# Substitutions in a nanobody against a DUF6292 domain-containing protein

The target, a DUF6292 domain-containing protein from Actinoplanes: MTPWEYLRAVAEALEAAGVAVADWRADDDEGWIPFDRARPSAVTWDYDQAGLGWSAQTGWYLLLITSPGRRVSRPLPATATAEPSVVVAAVLDCR

The starting nanobody, numbered sequentially along its chain: QVQLQESGGGLVQAGGSLRLSCAASGTSFYIFFMGWYRQAPGKEREFVAAISNDGRTNYADSVKGRFTISRDNAKNTVYLQMNSLKPEDTAVYYCAVLAIIIAGLEVETYWGQGTQVTVSS

Every structure and outcome here came from computational prediction and scoring of the interface, not from measurement.

## Trial 1: Gln30, Ile32, Leu104

Glutamine in place of the nanobody's Tyr30, isoleucine in place of Phe32 and leucine in place of Gly104 greatly reduced predicted binding. In CDR1, Tyr30 had rested against target Asp23, Trp32 and Pro34, and Phe32 against target Trp32, Gln49 and Ile65. Losing both rings probably weakened that packing, although the variant could not be placed reliably.

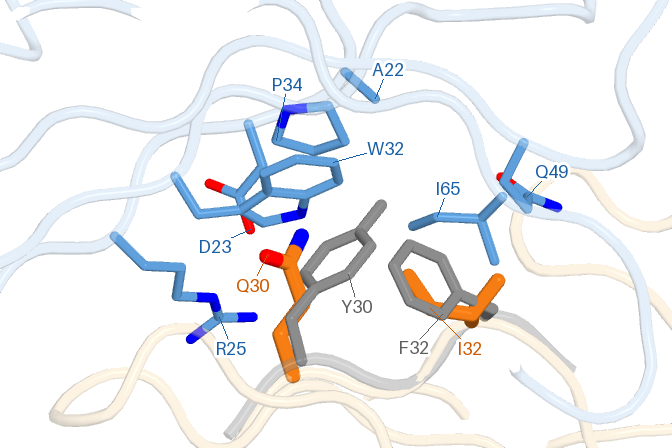
Binder Gln30 and Ile32 overlaid on the earlier pose near target Trp32, Pro34 and Ile65, with old side chains gray, new ones orange and target residues blue. Throughout, dashed lines are the polar contacts of just the one model drawn; the text goes by what most predictions agree on, which may be fewer bonds.

## Trial 2: Trp30, Trp100, Lys105

With tryptophan in place of both Tyr30 and Ile100, and lysine in place of Leu105, the nanobody scored below the incumbent, still the starting design. In CDR3, Ile100 had contacted target Trp32, while Leu105 lay against target Glu30 and Gly53. The new pose was uncertain, but bulkier rings or a partly buried charge may have fitted poorly.

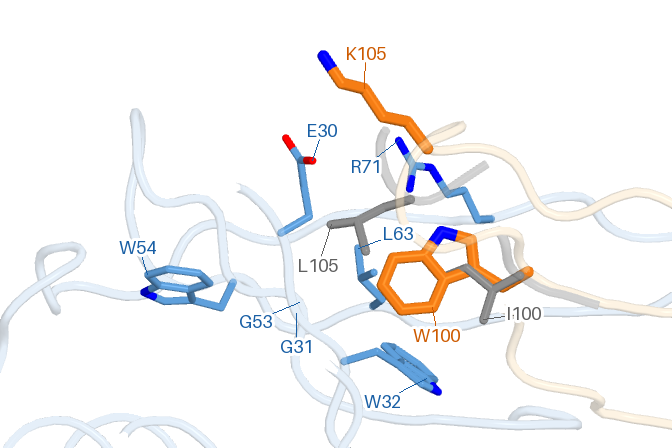
Binder Lys105 and Trp100 overlaid on the earlier pose near target Glu30, Trp32 and Gly53.

## Trial 3: Ser30, Lys98

Serine in place of Tyr30 and lysine in place of Leu98 scored far below the incumbent. No dependable pose emerged. Serine was presumably too small to cover the tyrosine's patch, and lysine brought a charge to where leucine had met target Gly69.

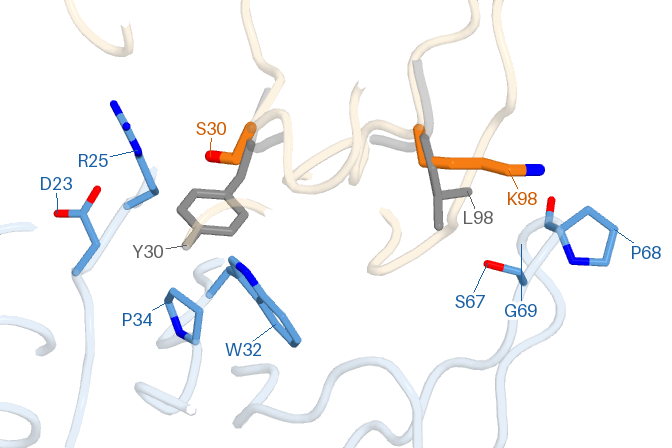
Binder Ser30 and Lys98 overlaid on the earlier pose near target Trp32, Pro34 and Gly69.

## Trial 4: Tyr29, Leu102, Arg104

Predicted binding was reduced by tyrosine in place of Phe29, leucine in place of Ile102 and arginine in place of Gly104. Binder Ile102 had nestled among target Arg25, Ala26, Glu30 and Trp32, whereas the other two only grazed the target. Leucine's different branching may have mattered, but the model was too uncertain to show it.

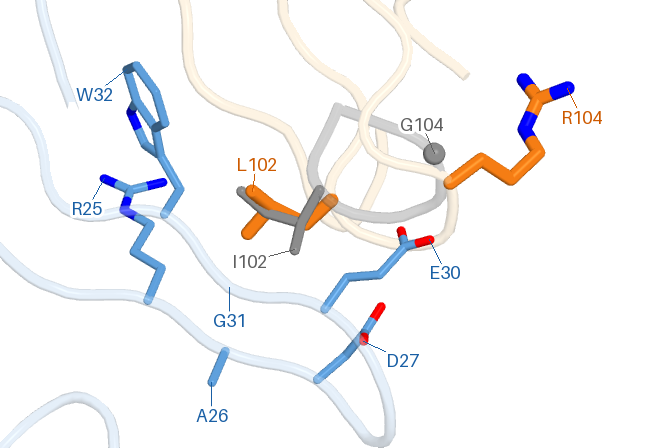
Binder Leu102 and Arg104 with target Arg25, Ala26, Glu30 and Trp32.

## Trial 5: Asn104, Asn105

Asparagine in place of both Gly104 and Leu105 reduced predicted binding. Besides its side-chain packing, binder Leu105 had made a backbone hydrogen bond to target Arg71. Asparagine could in principle keep that bond, so lost nonpolar surface or lost glycine flexibility seemed likelier causes. The new contacts remained unresolved.

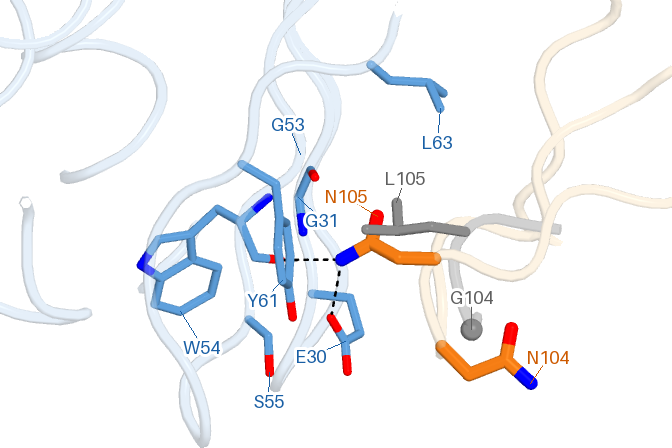
Binder Asn104 and Asn105 with target Glu30, Gly53 and Tyr61.

## Trial 6: Ile98, Asp100, Ser104

A variant with isoleucine in place of Leu98, aspartate in place of Ile100 and serine in place of Gly104 scored far below the incumbent. It had no clear binding position. Binder Ile100 had leaned on target Trp32, and the cost of stripping water from a carboxylate beside that ring made aspartate a plausible culprit.

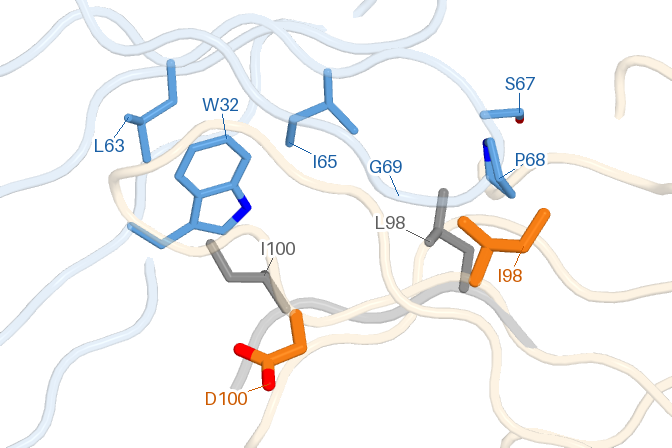
Binder Ile98 and Asp100 overlaid on the earlier pose near target Trp32, Leu63 and Gly69.

## Trial 7: Tyr29, Asn30, Val102

Tyrosine in place of Phe29, asparagine in place of Tyr30 and valine in place of Ile102 sharply reduced predicted binding. Binder Tyr30 and Ile102 had both touched target Trp32. Shrinking them together probably left it less covered, though no trustworthy pose confirmed this.

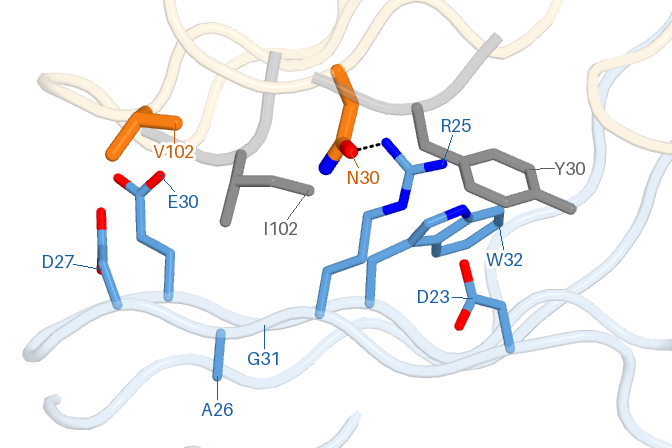
Binder Asn30 and Val102 with target Asp23, Arg25 and Trp32.

## Trial 8: Tyr56, Phe105, Ile109

With tyrosine in place of Arg56, phenylalanine in place of Leu105 and isoleucine in place of Thr109, the design scored far below the incumbent. Binder Arg56, in CDR2, had sat near the similarly charged target Arg37, and binder Thr109 had only brushed target Pro68. Any relief of repulsion was apparently outweighed, perhaps by a rigid ring in the leucine's space. The variant's placement was unreliable.

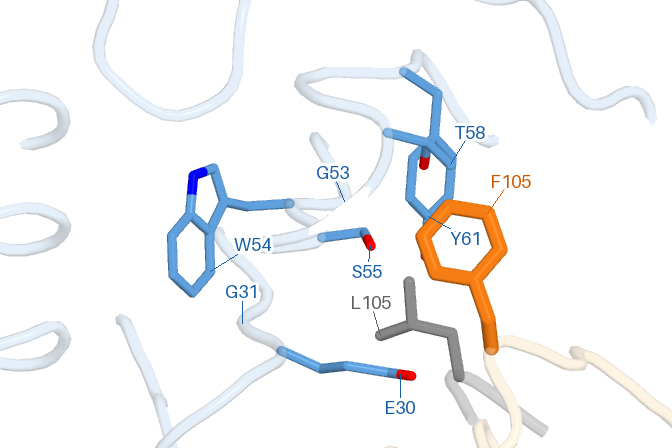
Binder Phe105 with target Glu30, Gly53 and Tyr61.

## Trial 9: Phe30, Glu100

Predicted binding was greatly reduced with phenylalanine in place of Tyr30 and glutamate in place of Ile100. Both original residues had contacted target Trp32, and their replacements could not be located with confidence. The result echoed the aspartate trial, suggesting that acids suited position 100 poorly, although the missing tyrosine hydroxyl could also have contributed.

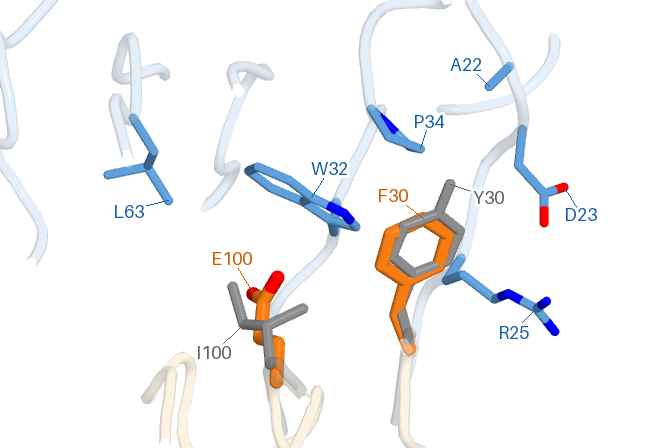
Binder Phe30 and Glu100 overlaid on the earlier pose near target Asp23, Trp32 and Pro34.

## Trial 10: Asn28, Leu100

Asparagine in place of Ser28 and leucine in place of Ile100 improved predicted binding, and this variant became the incumbent. Binder Ser28 had lacked a consistent contact, whereas Asn28 hydrogen-bonded to the backbone of target Ala26. Binder Leu100 kept the packing against target Trp32, and binder Phe33 gained contact with target Asp48.

The longer amide may have reached a partner that serine could not, while leucine preserved nonpolar character in a different shape. The trial did not separate their contributions.

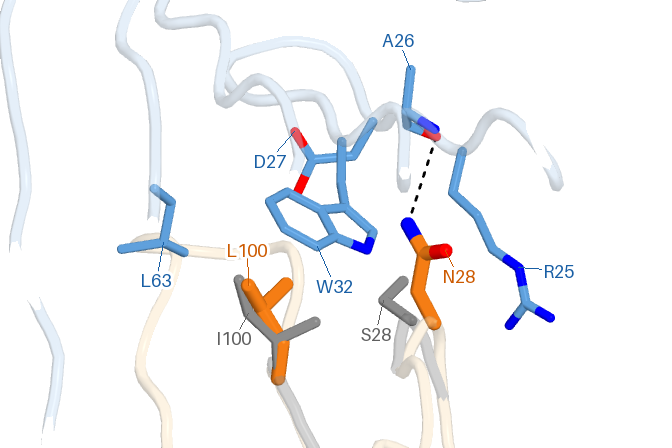
Binder Leu100 and Asn28 with target Ala26, Trp32 and Leu63.

## Trial 11: Val29, Ser54

Valine in place of Phe29 and serine in place of Asp54 scored far below the new incumbent. In that design, binder Phe29 made a backbone hydrogen bond to target Arg25, while binder Asp54 hardly reached target Arg37. A small, beta-branched valine might have reshaped CDR1 and disturbed the bond, but without a credible pose this remained a guess.

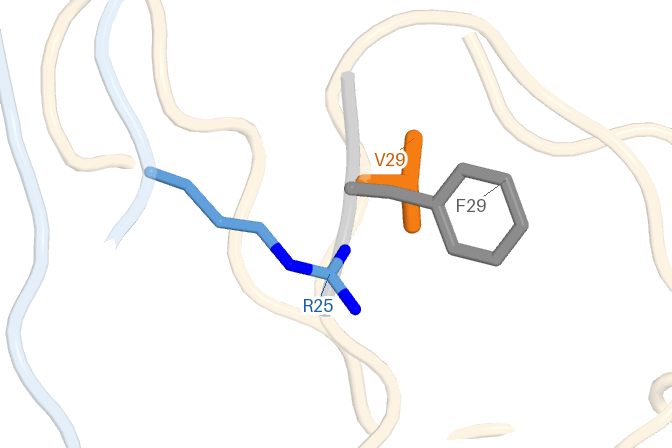
Binder Val29 with target Arg25.

## Trial 12: Ile98, Arg100, Thr107

Together, isoleucine in place of Leu98, arginine in place of Leu100 and threonine in place of Val107 greatly reduced predicted binding. The incumbent's three residues had lain against target Pro68, Trp32 and Arg71, respectively. The new arrangement was uncertain, but the loss again fitted a preference for an uncharged aliphatic side chain at position 100.

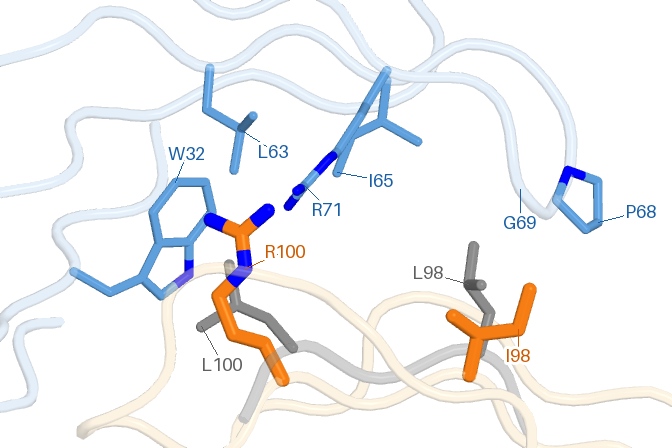
Binder Arg100 and Ile98 overlaid on the earlier pose near target Trp32, Ile65 and Pro68.

## Trial 13: Ser28, Pro103

The design with serine in place of Asn28 and proline in place of Ala103 scored below the incumbent. The restored serine touched and hydrogen-bonded to target Asp27 instead of bonding to the Ala26 backbone. Proline, like alanine, only skimmed target Asp27 and Glu30. Nearby, binder Ile102 lost its packing with target Ala26, and binder Leu105 with target Glu30. Proline may have constrained CDR3 unfavorably, though the changed hydrogen bond could also have mattered.

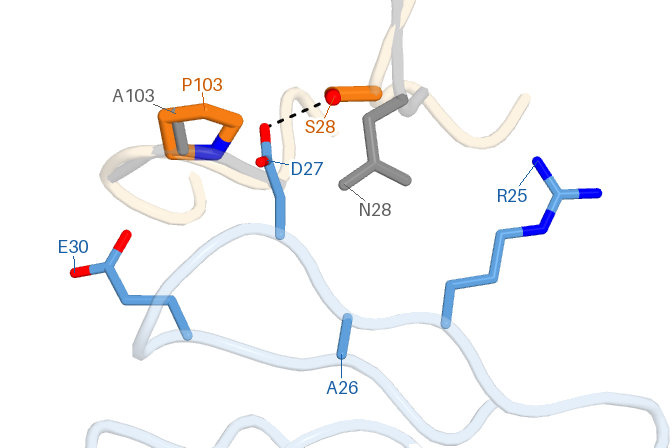
Binder Ser28 and Pro103 with target Ala26, Asp27 and Glu30.

## Trial 14: Thr98, Met105, Lys106

Threonine in place of Leu98, methionine in place of Leu105 and lysine in place of Glu106 scored above the incumbent, and all three were carried forward. Where leucine had met target Glu30 and Gly53, Met105 lay along target Glu30, Gly31 and Trp32, retaining the backbone hydrogen bond to target Arg71. Binder Lys106, like the glutamate before it, made only marginal contact with that arginine.

Some packing disappeared: binder position 98 left target Pro68, binder Phe32 left target Trp32, and binder Phe33 left target Asp48. Flexible methionine reaching the tryptophan may have more than compensated, but it was not tested alone.

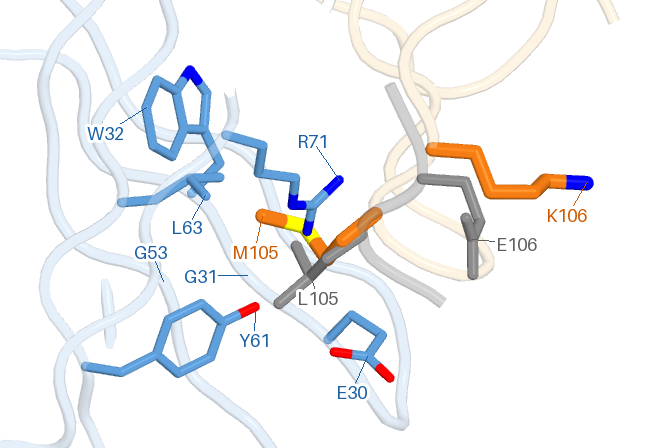
Binder Met105 and Lys106 with target Glu30, Gly31, Trp32 and Arg71.

## Trial 15: Leu32, Glu54

Leucine in place of Phe32 and glutamate in place of Asp54 reduced predicted binding. Leucine kept the contacts with target Gln49 and Ile65, and glutamate stayed peripheral, brushing target Gln49 as well as Arg37. Binder Phe33 and Leu100 even gained packing with target Asp48 and Leu63, respectively. The contacts did not explain the decline.

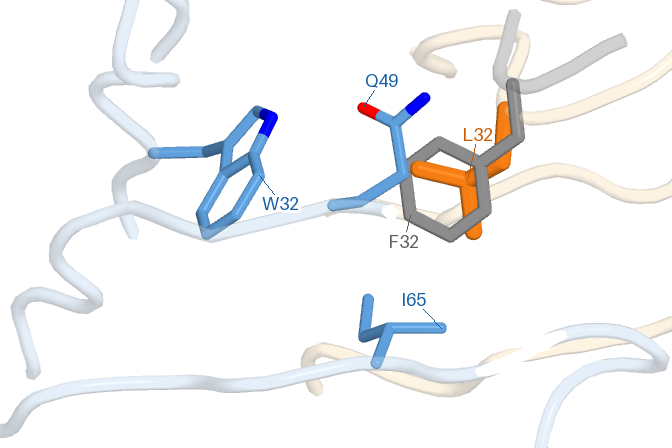
Binder Leu32 with target Trp32, Gln49 and Ile65.

## Trial 16: Trp30, Lys102, Gln105

Predicted binding was sharply reduced by tryptophan in place of Tyr30, lysine in place of Ile102 and glutamine in place of Met105. All three original side chains had gathered around target Trp32. Enlarging one and making two more polar probably disrupted that cluster, although the model settled on no convincing arrangement.

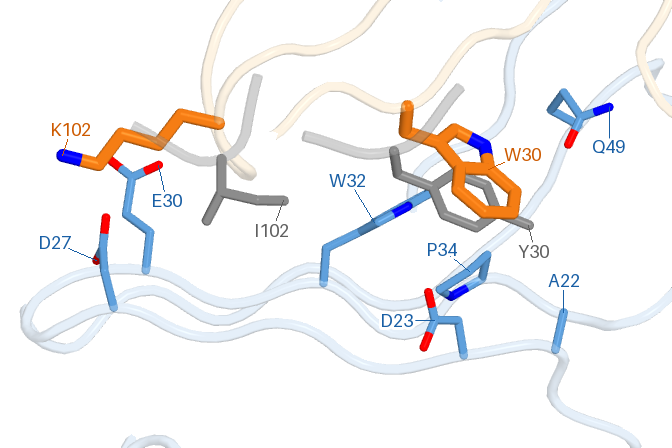
Binder Trp30 and Lys102 with target Asp23, Glu30 and Trp32.

## Trial 17: His30, Ala104

Histidine in place of Tyr30 and alanine in place of Gly104 scored far below the incumbent. The resulting pose was doubtful. A smaller, more polar ring may have covered target Trp32 and Pro34 less well. Binder Gly104 had scarcely touched target Glu30, but could have allowed a loop shape that alanine resisted.

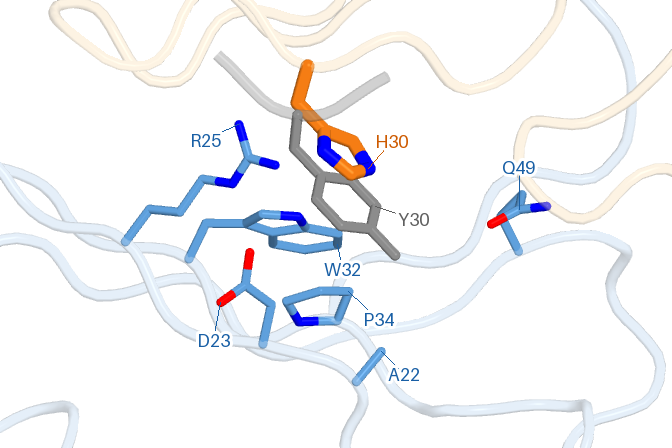
Binder His30 with target Asp23, Trp32 and Pro34.

## Trial 18: Ile32, Ala102

With isoleucine in place of Phe32 and alanine in place of Ile102, predicted binding was greatly reduced. Alanine's methyl group was unlikely to fill the space among target Arg25, Ala26, Glu30 and Trp32, and the ring facing target Gln49 and Ile65 was gone too. No new contacts could be assigned reliably.

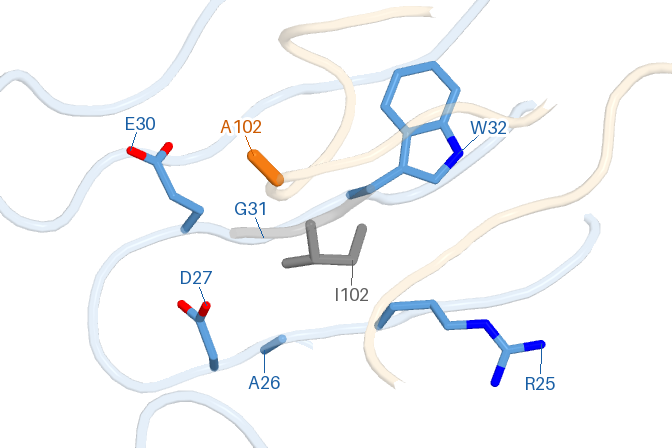
Binder Ala102 overlaid on the earlier pose near target Arg25, Ala26 and Trp32.

## Trial 19: Ser30, Leu32, Ser53

Serine in place of both Tyr30 and Asn53, with leucine in place of Phe32, scored far below the incumbent. Binder Ser30 traded the tyrosine's broad packing for a hydrogen bond to target Trp32. Binder Leu32 still met target Gln49 and Ile65 and added a backbone hydrogen bond to that glutamine, while Ser53 kept the asparagine's bond to it.

Binder Phe33 also gained packing with target Asp48 and Gln49, and binder Leu100 with target Leu63. One reasonable reading was that these additions could not repay the loss of two aromatic rings.

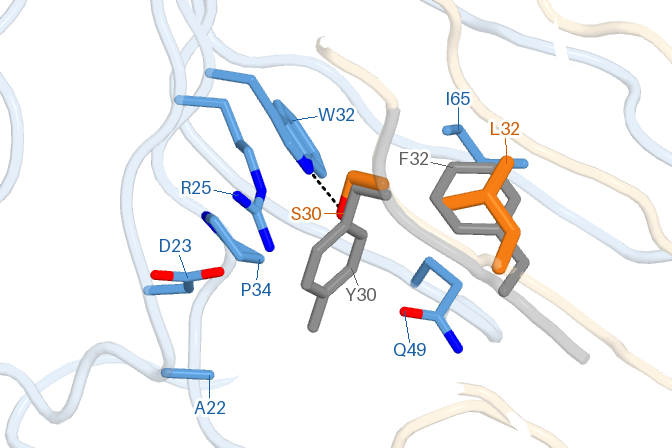
Binder Ser30 and Leu32 with target Trp32, Pro34, Gln49 and Ile65.

## The final design

The best design came from trial 14 and carried Asn28, Thr98, Leu100, Met105 and Lys106. It scored far above the starting nanobody, with moderate confidence in its predicted interface.

Its sequence: QVQLQESGGGLVQAGGSLRLSCAASGTNFYIFFMGWYRQAPGKEREFVAAISNDGRTNYADSVKGRFTISRDNAKNTVYLQMNSLKPEDTAVYYCAVTALIIAGMKVETYWGQGTQVTVSS

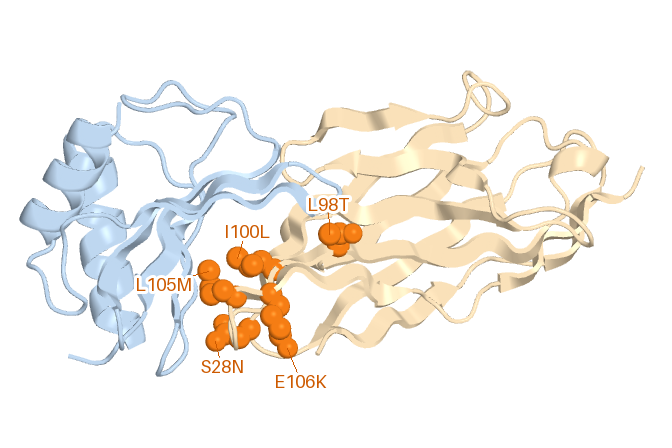
The whole final complex, with the target pale blue, the binder pale orange and side chains that differ from the start as orange spheres.

## What this target wants from a binder

The predictions favored a largely nonpolar cluster around target Trp32: tyrosine at binder position 30, leucine at 100, isoleucine at 102 and methionine at 105. Beside it, they favored keeping binder Phe32 against target Gln49 and Ile65. Hydrogen bonds complemented this packing, from binder Asn28 to the target's Ala26 backbone and from binder Asn53 to target Gln49, with backbone bonds linking binder Phe29 to target Arg25 and binder Met105 to target Arg71.

The predictions disfavored variants that replaced binder Phe29, Tyr30, Phe32, Ile102 or Gly104, put a charge or tryptophan at 100, or put a polar or aromatic residue at 105. Polar substitutions were accommodated at the peripheral positions 98 and 106. Because every trial combined substitutions, these preferences were inferred from patterns across trials. Overall, the models favored preserving the CDR1 rings and adjusting the nonpolar CDR3 contacts with side chains of similar size.